The starting design was a 65-residue minibinder set against a YprB ribonuclease H-like domain-containing protein from a Poribacteria bacterium. It lay across a largely helical face of the target, making contact through its first and third helices and its tail. All structures and binding effects described here were computed, and none has been tested by experiment.

Target sequence: MPIKVRYVIFEIRAVPQTRTCENSMKIVVIDTETIRWSEEVPGRWANVESFGLTILVIGIPNNDSLEFQVCSPNYADHLSRLQLQFSDRETIETTLNEAERIVSFNADNFDFQILESAQFDVQQWKGKSFDILTQFTQRTGHRINLENLAKTQFGSSKTFITAKQAVEFWRAGLELMRGWSGKNADKQYSDTFCRNVAKHLFQEVVEYCKQDVRLTYQLYQHILENQSLSYTDRRSDTKKKIELVV

Starting binder: MRRMRRSALRVLFRVAIFFAKRFGFDEDFEVLRRLKRSPESRDVIFEKLERLLEKRLEPFDFFLR

The two are predicted to dock like this:
Amino acid sequence: MPIKVRYVIFEIRAVPQTRTCENSMKIVVIDTETIRWSEEVPGRWANVESFGLTILVIGIPNNDSLEFQVCSPNYADHLSRLQLQFSDRETIETTLNEAERIVSFNADNFDFQILESAQFDVQQWKGKSFDILTQFTQRTGHRINLENLAKTQFGSSKTFITAKQAVEFWRAGLELMRGWSGKNADKQYSDTFCRNVAKHLFQEVVEYCKQDVRLTYQLYQHILENQSLSYTDRRSDTKKKIELVV
Amino acid sequence: MRRMRRSALRVLFRVAIFFAKRFGFDEDFEVLRRLKRSPESRDVIFEKLERLLEKRLEPFDFFLR
Repeated sequence: MPIKVRYVIFEIRAVPQTRTCENSMKIVVIDTETIRWSEEVPGRWANVESFGLTILVIGIPNNDSLEFQVCSPNYADHLSRLQLQFSDRETIETTLNEAERIVSFNADNFDFQILESAQFDVQQWKGKSFDILTQFTQRTGHRINLENLAKTQFGSSKTFITAKQAVEFWRAGLELMRGWSGKNADKQYSDTFCRNVAKHLFQEVVEYCKQDVRLTYQLYQHILENQSLSYTDRRSDTKKKIELVV
Repeated sequence: MRRMRRSALRVLFRVAIFFAKRFGFDEDFEVLRRLKRSPESRDVIFEKLERLLEKRLEPFDFFLR
């Protein structure tokens, strides 16, 4: 009987509640989009710096929701013409510098290299990275996609577009902004229509990226609350669970 | 000399196909196929495609104001 009582005390110690720094920890969540897909980059995933940043989205927790900062340093002129309000480089750097932890899905092997190619100094940020895919891969020995984790945990569906379509939509928007050639190409009527379609395409890419940030944040919260992560093993078509200590 | 860029027109076709798939506008596929084969000038094809897309993008137009 006494041994059983001590195990109960141990369980209580494992449960509380500690006012852990996670409850007061300043975290942000990041994701990026690119102008090229892997099939278009020589060396493919070995040459991440050549994918080309289109947008960086930062999710900033505020009580029950996320606030977003969106930055597109390579396309600021295009976005300004469309009256799309994006954060400047200084605002983004301040947010990431002040964060105590930067949460992501695959940033260790992808997004930080994309940001570095866009002239961001990423070394400080890499030092405070919490990459959910890194955590998963270290425990299982294999990779997984965000869709699998989000669907298994929450029943969440992805957005209507895919990652490849996000690349294609951004390029399509840029092409529409060029619309007509020559010095007399600027017909108010036709040019306005193409710019309106381009604006919509860029907004679809932004919303796609925001959704990945939301799902990544939900996964992070799940890990903090449950110290575990469930996934669907594609070979057996069965649900499996891993333990995550952080 | 002004002319519609070929690549911009191709993009508008791809956008129209995307919305037809997303929202189930199955009749648009045949319209788009006929426009793609049309012997008309690019300006006429653009005007027809513009009218189709304006009709289909109307629910999203509030983002453009």

The binder's first helix ran from the target's Trp180, past Leu176 and Val197, to Phe160 and Glu204. Its third helix rested on the target's Phe193, and its tail reached Lys199 and His200. Below, residues numbered up to 65 are the binder's unless noted, and higher numbers are the target's.

The first mutant, p.Arg5Ala, trimmed an arginine that lay against the target's Trp180. Computed binding stayed about level, so the starting design was retained. The pose shifted and alanine made no lasting contact, suggesting that the arginine had contributed little.

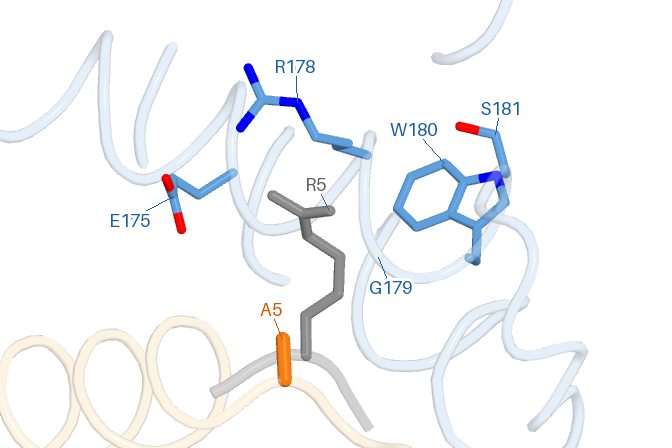
p.Arg5Ala near the target's Trp180 and Ser181, with the old side chain in gray, the new one in orange and target residues in blue. Only one of the repeated predictions is pictured each time, with dashes for its possible hydrogen bonds; the text follows the consensus of the predictions, so the two can differ.

Next, p.Met1Ala was paired with p.Leu12Gln. Met1 grazed Ser181 and Gly182, while Leu12 sat against Leu176, Phe193 and Val197. The mutant was expected to be a weaker binder and was dropped. It could not be placed reliably on the target. A polar amide among hydrophobic residues is the likelier culprit, though neither substitution was tested alone.

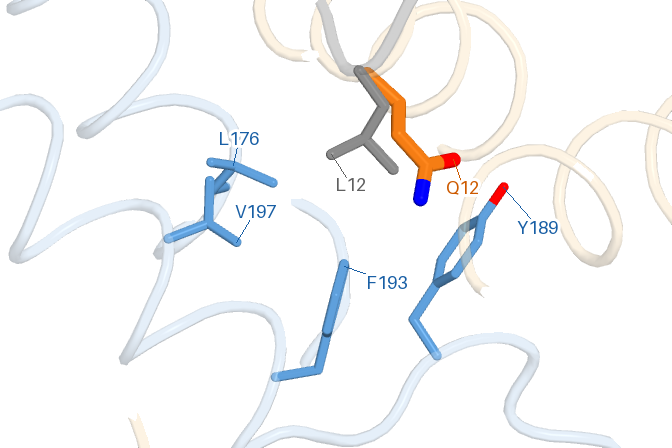
p.Leu12Gln beside the target's Leu176, Phe193 and Val197.

Another mutant combined p.Ala8Ile and p.Phe19Tyr. Ala8 only brushed Glu175 and Leu176, and Phe19 leaned on His200. Computed binding went up sharply, making this the best design so far. Ile8 reached Trp180, and Tyr19 hydrogen-bonded to Glu204. Elsewhere, Leu9 and Asp43 engaged Trp180, and Phe46 met Cys194. Both the added hydrophobic bulk and the new hydroxyl plausibly helped, but their shares could not be separated.

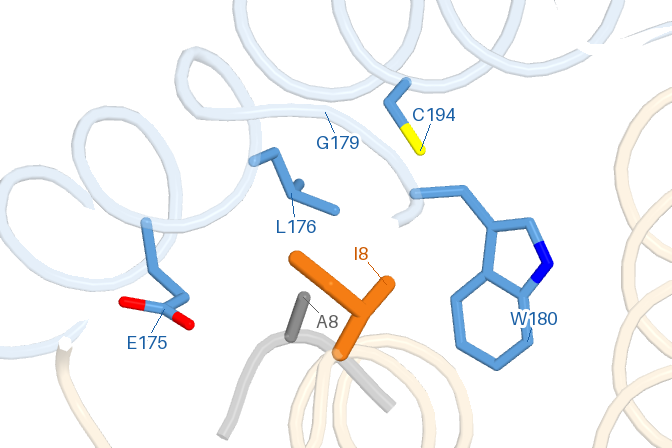
p.Ala8Ile with the target's Glu175, Leu176 and Trp180.

On that background, p.Glu50Asp shortened a side chain that rested on Tyr189 and Phe193. It was computed to be strongly unfavorable and was discarded. No dependable pose emerged. Aspartate may offer the rings too little carbon surface while holding its charge too close to them.

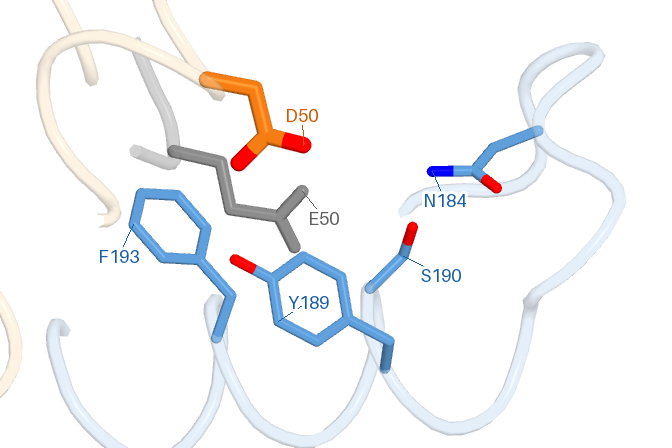
p.Glu50Asp next to the target's Tyr189 and Phe193.

The substitution p.Asp43Ser replaced an aspartate that hydrogen-bonded to Trp180 and the backbone of Lys183, and also touched Gly182. Computed binding went down, and Asp43 stayed. Serine held no stable contact, and in the shifted pose Leu9 left Trp180 while Arg2 approached the like-charged Lys187. Serine was probably too short to tether this target loop.

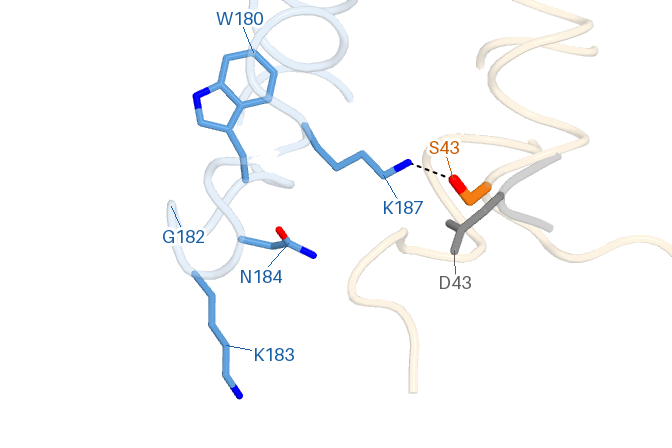
p.Asp43Ser by the target's Trp180, Gly182 and Lys183.

Then came p.Phe18Met with p.Glu54Tyr. Phe18 packed against Ile161 and Phe169, while Glu54 lay on Tyr189 and Phe193 and hydrogen-bonded to the former. The pair was computed to be unfavorable and was set aside. The binder moved, Met18 traded Ile161 for Glu168, and Tyr54 kept only Phe193. Losing either the aromatic fit at position 18 or the hydrogen bond at 54 could account for the result.

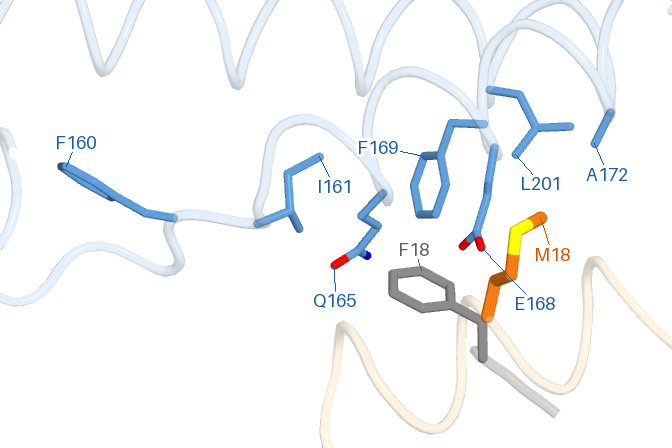
p.Phe18Met among the target's Ile161, Glu168 and Phe169.

In p.Leu9Met, a leucine lying on Trp180 gave way to a more flexible side chain. This mutant was expected to be a much weaker binder and was not kept. Methionine found no settled contact, the pose changed, and the Asp43–Trp180 and Tyr19–Glu204 hydrogen bonds disappeared. Leucine's branched shape may help seat the whole helix.

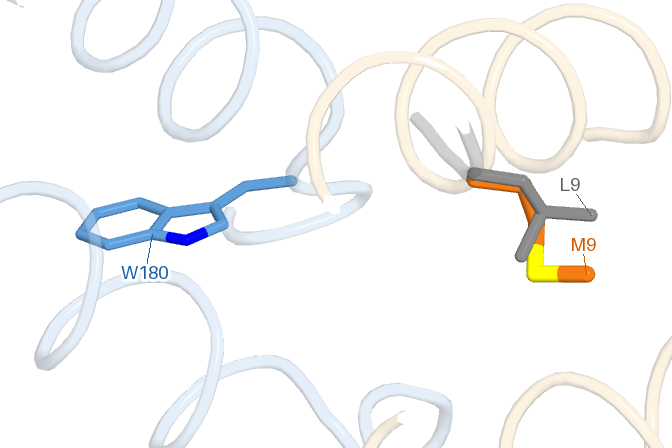
p.Leu9Met and the target's Trp180.

The substitution p.Phe18Tyr added a hydroxyl to the ring that met Ile161 and Phe169. Computed binding went down steeply, so phenylalanine remained. The complex had no reliable pose to inspect, but this hydrophobic site may lack room or a partner for a hydroxyl.

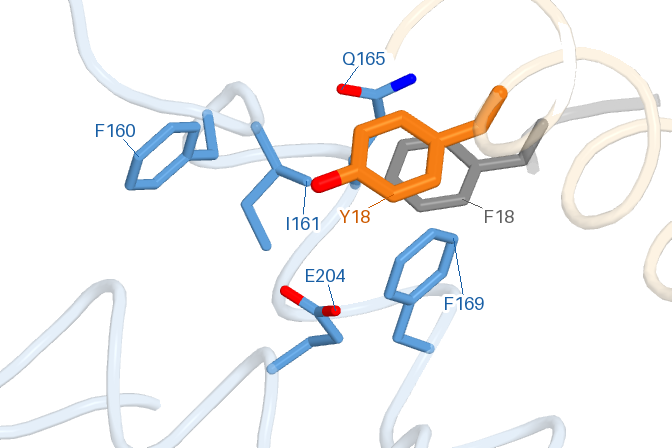
p.Phe18Tyr near the target's Phe160, Ile161 and Phe169.

With p.Glu50Gln, the glutamate on Tyr189 and Phe193 lost its charge but kept its length. This was computed to be favorable and became the best design so far. Glutamine touched the same rings, so the contacts alone did not explain the gain. A neutral amide is probably easier to shield from water there, while keeping the reach that aspartate lacked.

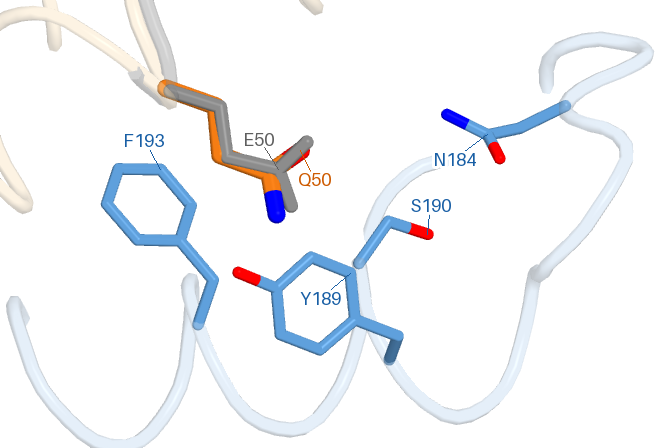
p.Glu50Gln against the target's Tyr189 and Phe193.

The following mutant joined p.Ser7Tyr to p.Gln50His. Ser7 hydrogen-bonded to Glu175, and Gln50 lay on Tyr189 and Phe193. It was expected to be a far weaker binder and was abandoned. His50 kept both neighbors, but Tyr7 touched Glu175 without the hydrogen bond. As the binder shifted, Leu9 lost Trp180, and Val11 and Leu12 lost Leu176. Either new ring might have pushed the helix out of place.

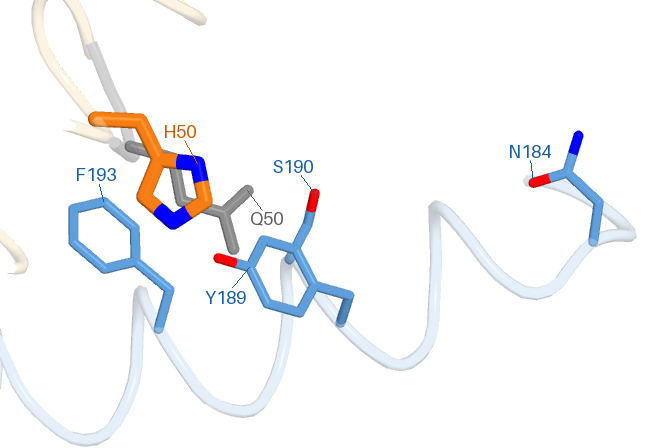
p.Gln50His with the target's Tyr189 and Phe193.

Both ends of the first helix changed with p.Met4Arg and p.Arg22Lys. Met4 touched Arg178, while Arg22 rested on Phe160 and formed a salt bridge with Glu204. Computed binding went up, and this became the best design so far. The new residues kept the same partners, Phe18 and Tyr19 now packed against Glu204, and Asp43 let go of Lys183. A closer fit around Glu204 may have helped, but neither substitution could be credited alone.

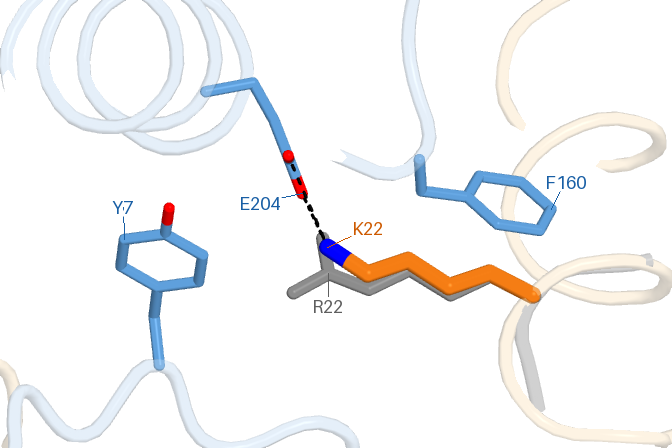
p.Arg22Lys near the target's Phe160 and Glu204.

In the tail, p.Phe63Gln replaced a residue with no regular target contact. The change was computed to be roughly neutral and was not adopted. Glutamine also stayed clear of the target, as expected for a position outside the interface.

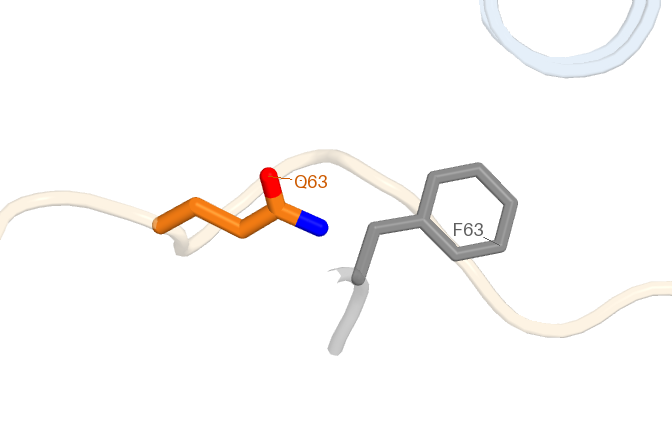
p.Phe63Gln, with the old binder overlaid on the new pose and no target residue close enough to draw.

The substitution p.Ile8Val took one carbon from a side chain now nestled among Glu175, Leu176 and Trp180. The mutant was expected to be a weaker binder, so isoleucine stayed. Valine reached only Trp180, and the shifted pose separated Leu12 from Val197. This site seemed to need isoleucine's extra bulk.

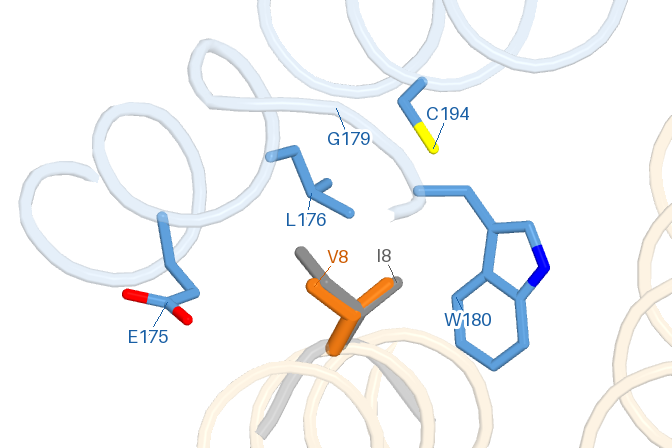
p.Ile8Val among the target's Glu175, Leu176 and Trp180.

Next was p.Glu47Met, at a residue that skimmed Asn184 and Ala185. Computed binding hardly moved, and Glu47 was retained. The pose shifted, but methionine gained no lasting partner, so its hydrophobic surface apparently went unused.

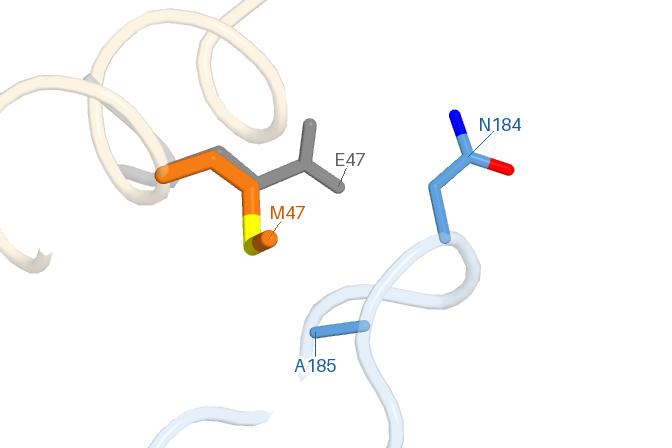
p.Glu47Met near the target's Asn184 and Ala185.

Another mutant carried p.Arg5Val and p.Leu12Met. Arg5 touched Trp180 and Ser181, and Leu12 spanned Leu176, Phe193 and Val197. The combination was computed to be unfavorable and went no further. Val5 kept Trp180, but Met12 held only Phe193. Since position 5 had tolerated alanine, poorer packing at position 12 seems the likelier cause, though it was not isolated.

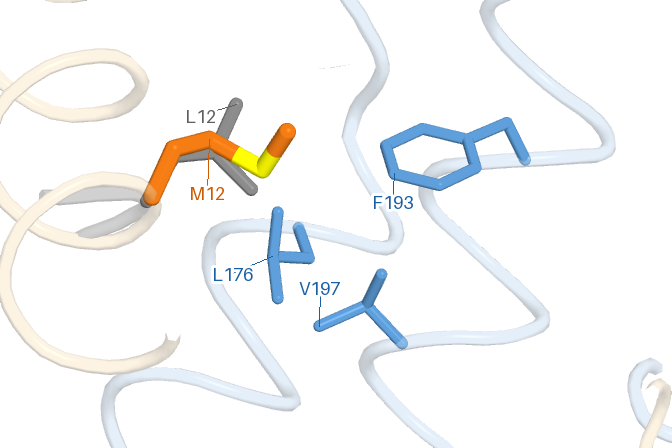
p.Leu12Met beside the target's Leu176, Phe193 and Val197.

With p.Lys22Asn, a short amide replaced the lysine that lay on Phe160 and paired with Glu204. Computed binding went down, and lysine was kept. The binder shifted, the salt bridge vanished, and asparagine only grazed Phe160. Lysine and arginine both offer a long stem for the ring and a positive tip for the carboxylate, which probably explains why they suited this site.

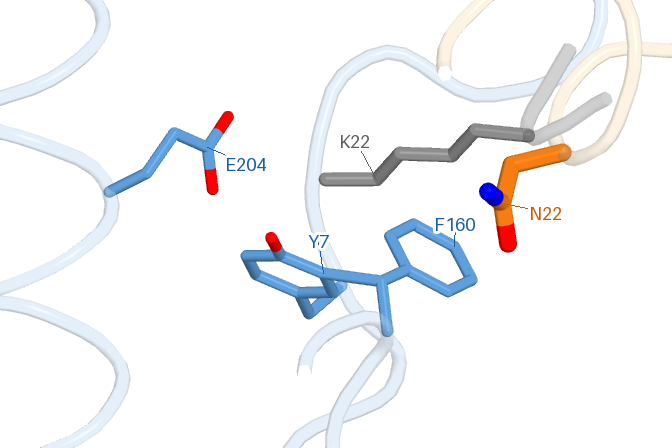
p.Lys22Asn near the target's Phe160 and Glu204.

The substitution p.Arg5Ala returned alongside p.Phe62Leu. Arg5 touched Trp180 and Ser181, while Phe62 had no consistent partner. The mutant was expected to bind about as well, and the best design so far stood. Ala5 touched Trp180 and hydrogen-bonded to Ser181 through its backbone, and Leu62 stayed off the target. Neither original side chain appeared essential.

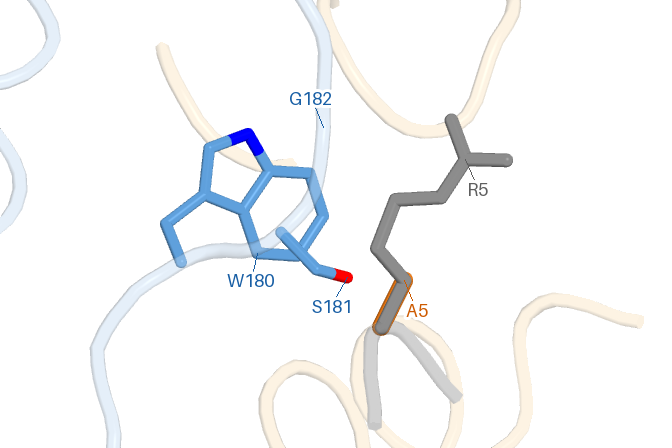
p.Arg5Ala by the target's Trp180, Ser181 and Gly182.

The substitution p.Val15Ile added one carbon to a side chain packed against Val197 and Leu201. It was computed to be strongly unfavorable and was rejected. Isoleucine kept only Leu201, and the helix moved, drawing Tyr19 from Glu204 toward Phe160 and breaking the Arg14–Glu168 salt bridge. Valine had probably filled the available space already.

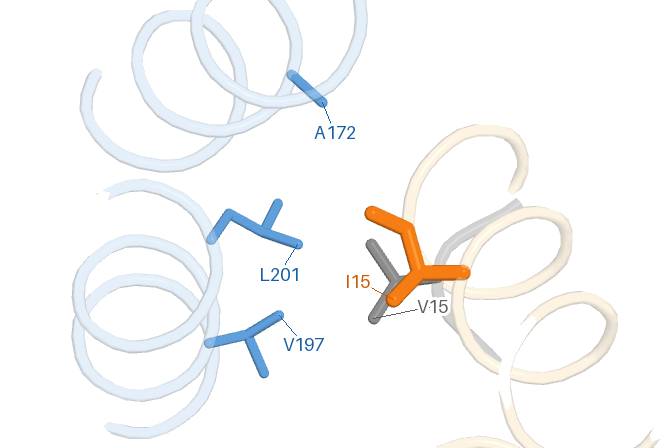
p.Val15Ile among the target's Ala172, Val197 and Leu201.

The best design overall carried p.Met4Arg, p.Ala8Ile, p.Phe19Tyr, p.Arg22Lys and p.Glu50Gln. It was expected to be a much stronger binder than the starting design, and its interface was modeled with confidence.

Final binder: MRRRRRSILRVLFRVAIFYAKKFGFDEDFEVLRRLKRSPESRDVIFEKLQRLLEKRLEPFDFFLR

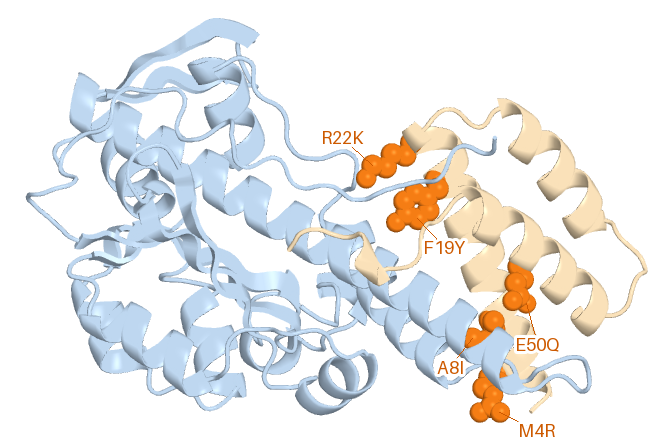
The final complex, with the target in pale blue, the binder in pale orange and the side chains that differ from the start as orange spheres.

For this target, the predictions favored closely fitted hydrophobic side chains along the binder's first helix: Ile8 and Leu9 at the target's Trp180, Leu12 between Leu176 and Phe193, a compact Val15 at Val197 and Leu201, and Phe18 at Ile161 and Phe169. Around that core, they favored Asp43 hydrogen-bonding to Trp180, a neutral Gln50 on Tyr189 and Phe193, and a long, positive side chain at position 22 for Glu204. Tyr19 also bonded to Glu204, though its benefit, like the preference for Leu12, was seen only in paired substitutions. Positions 5, 47, 62 and 63 looked tolerant. The predictions argued against extra bulk at 15, a hydroxyl at 18, methionine at 9, and shorter side chains at 8, 22, 43 and 50.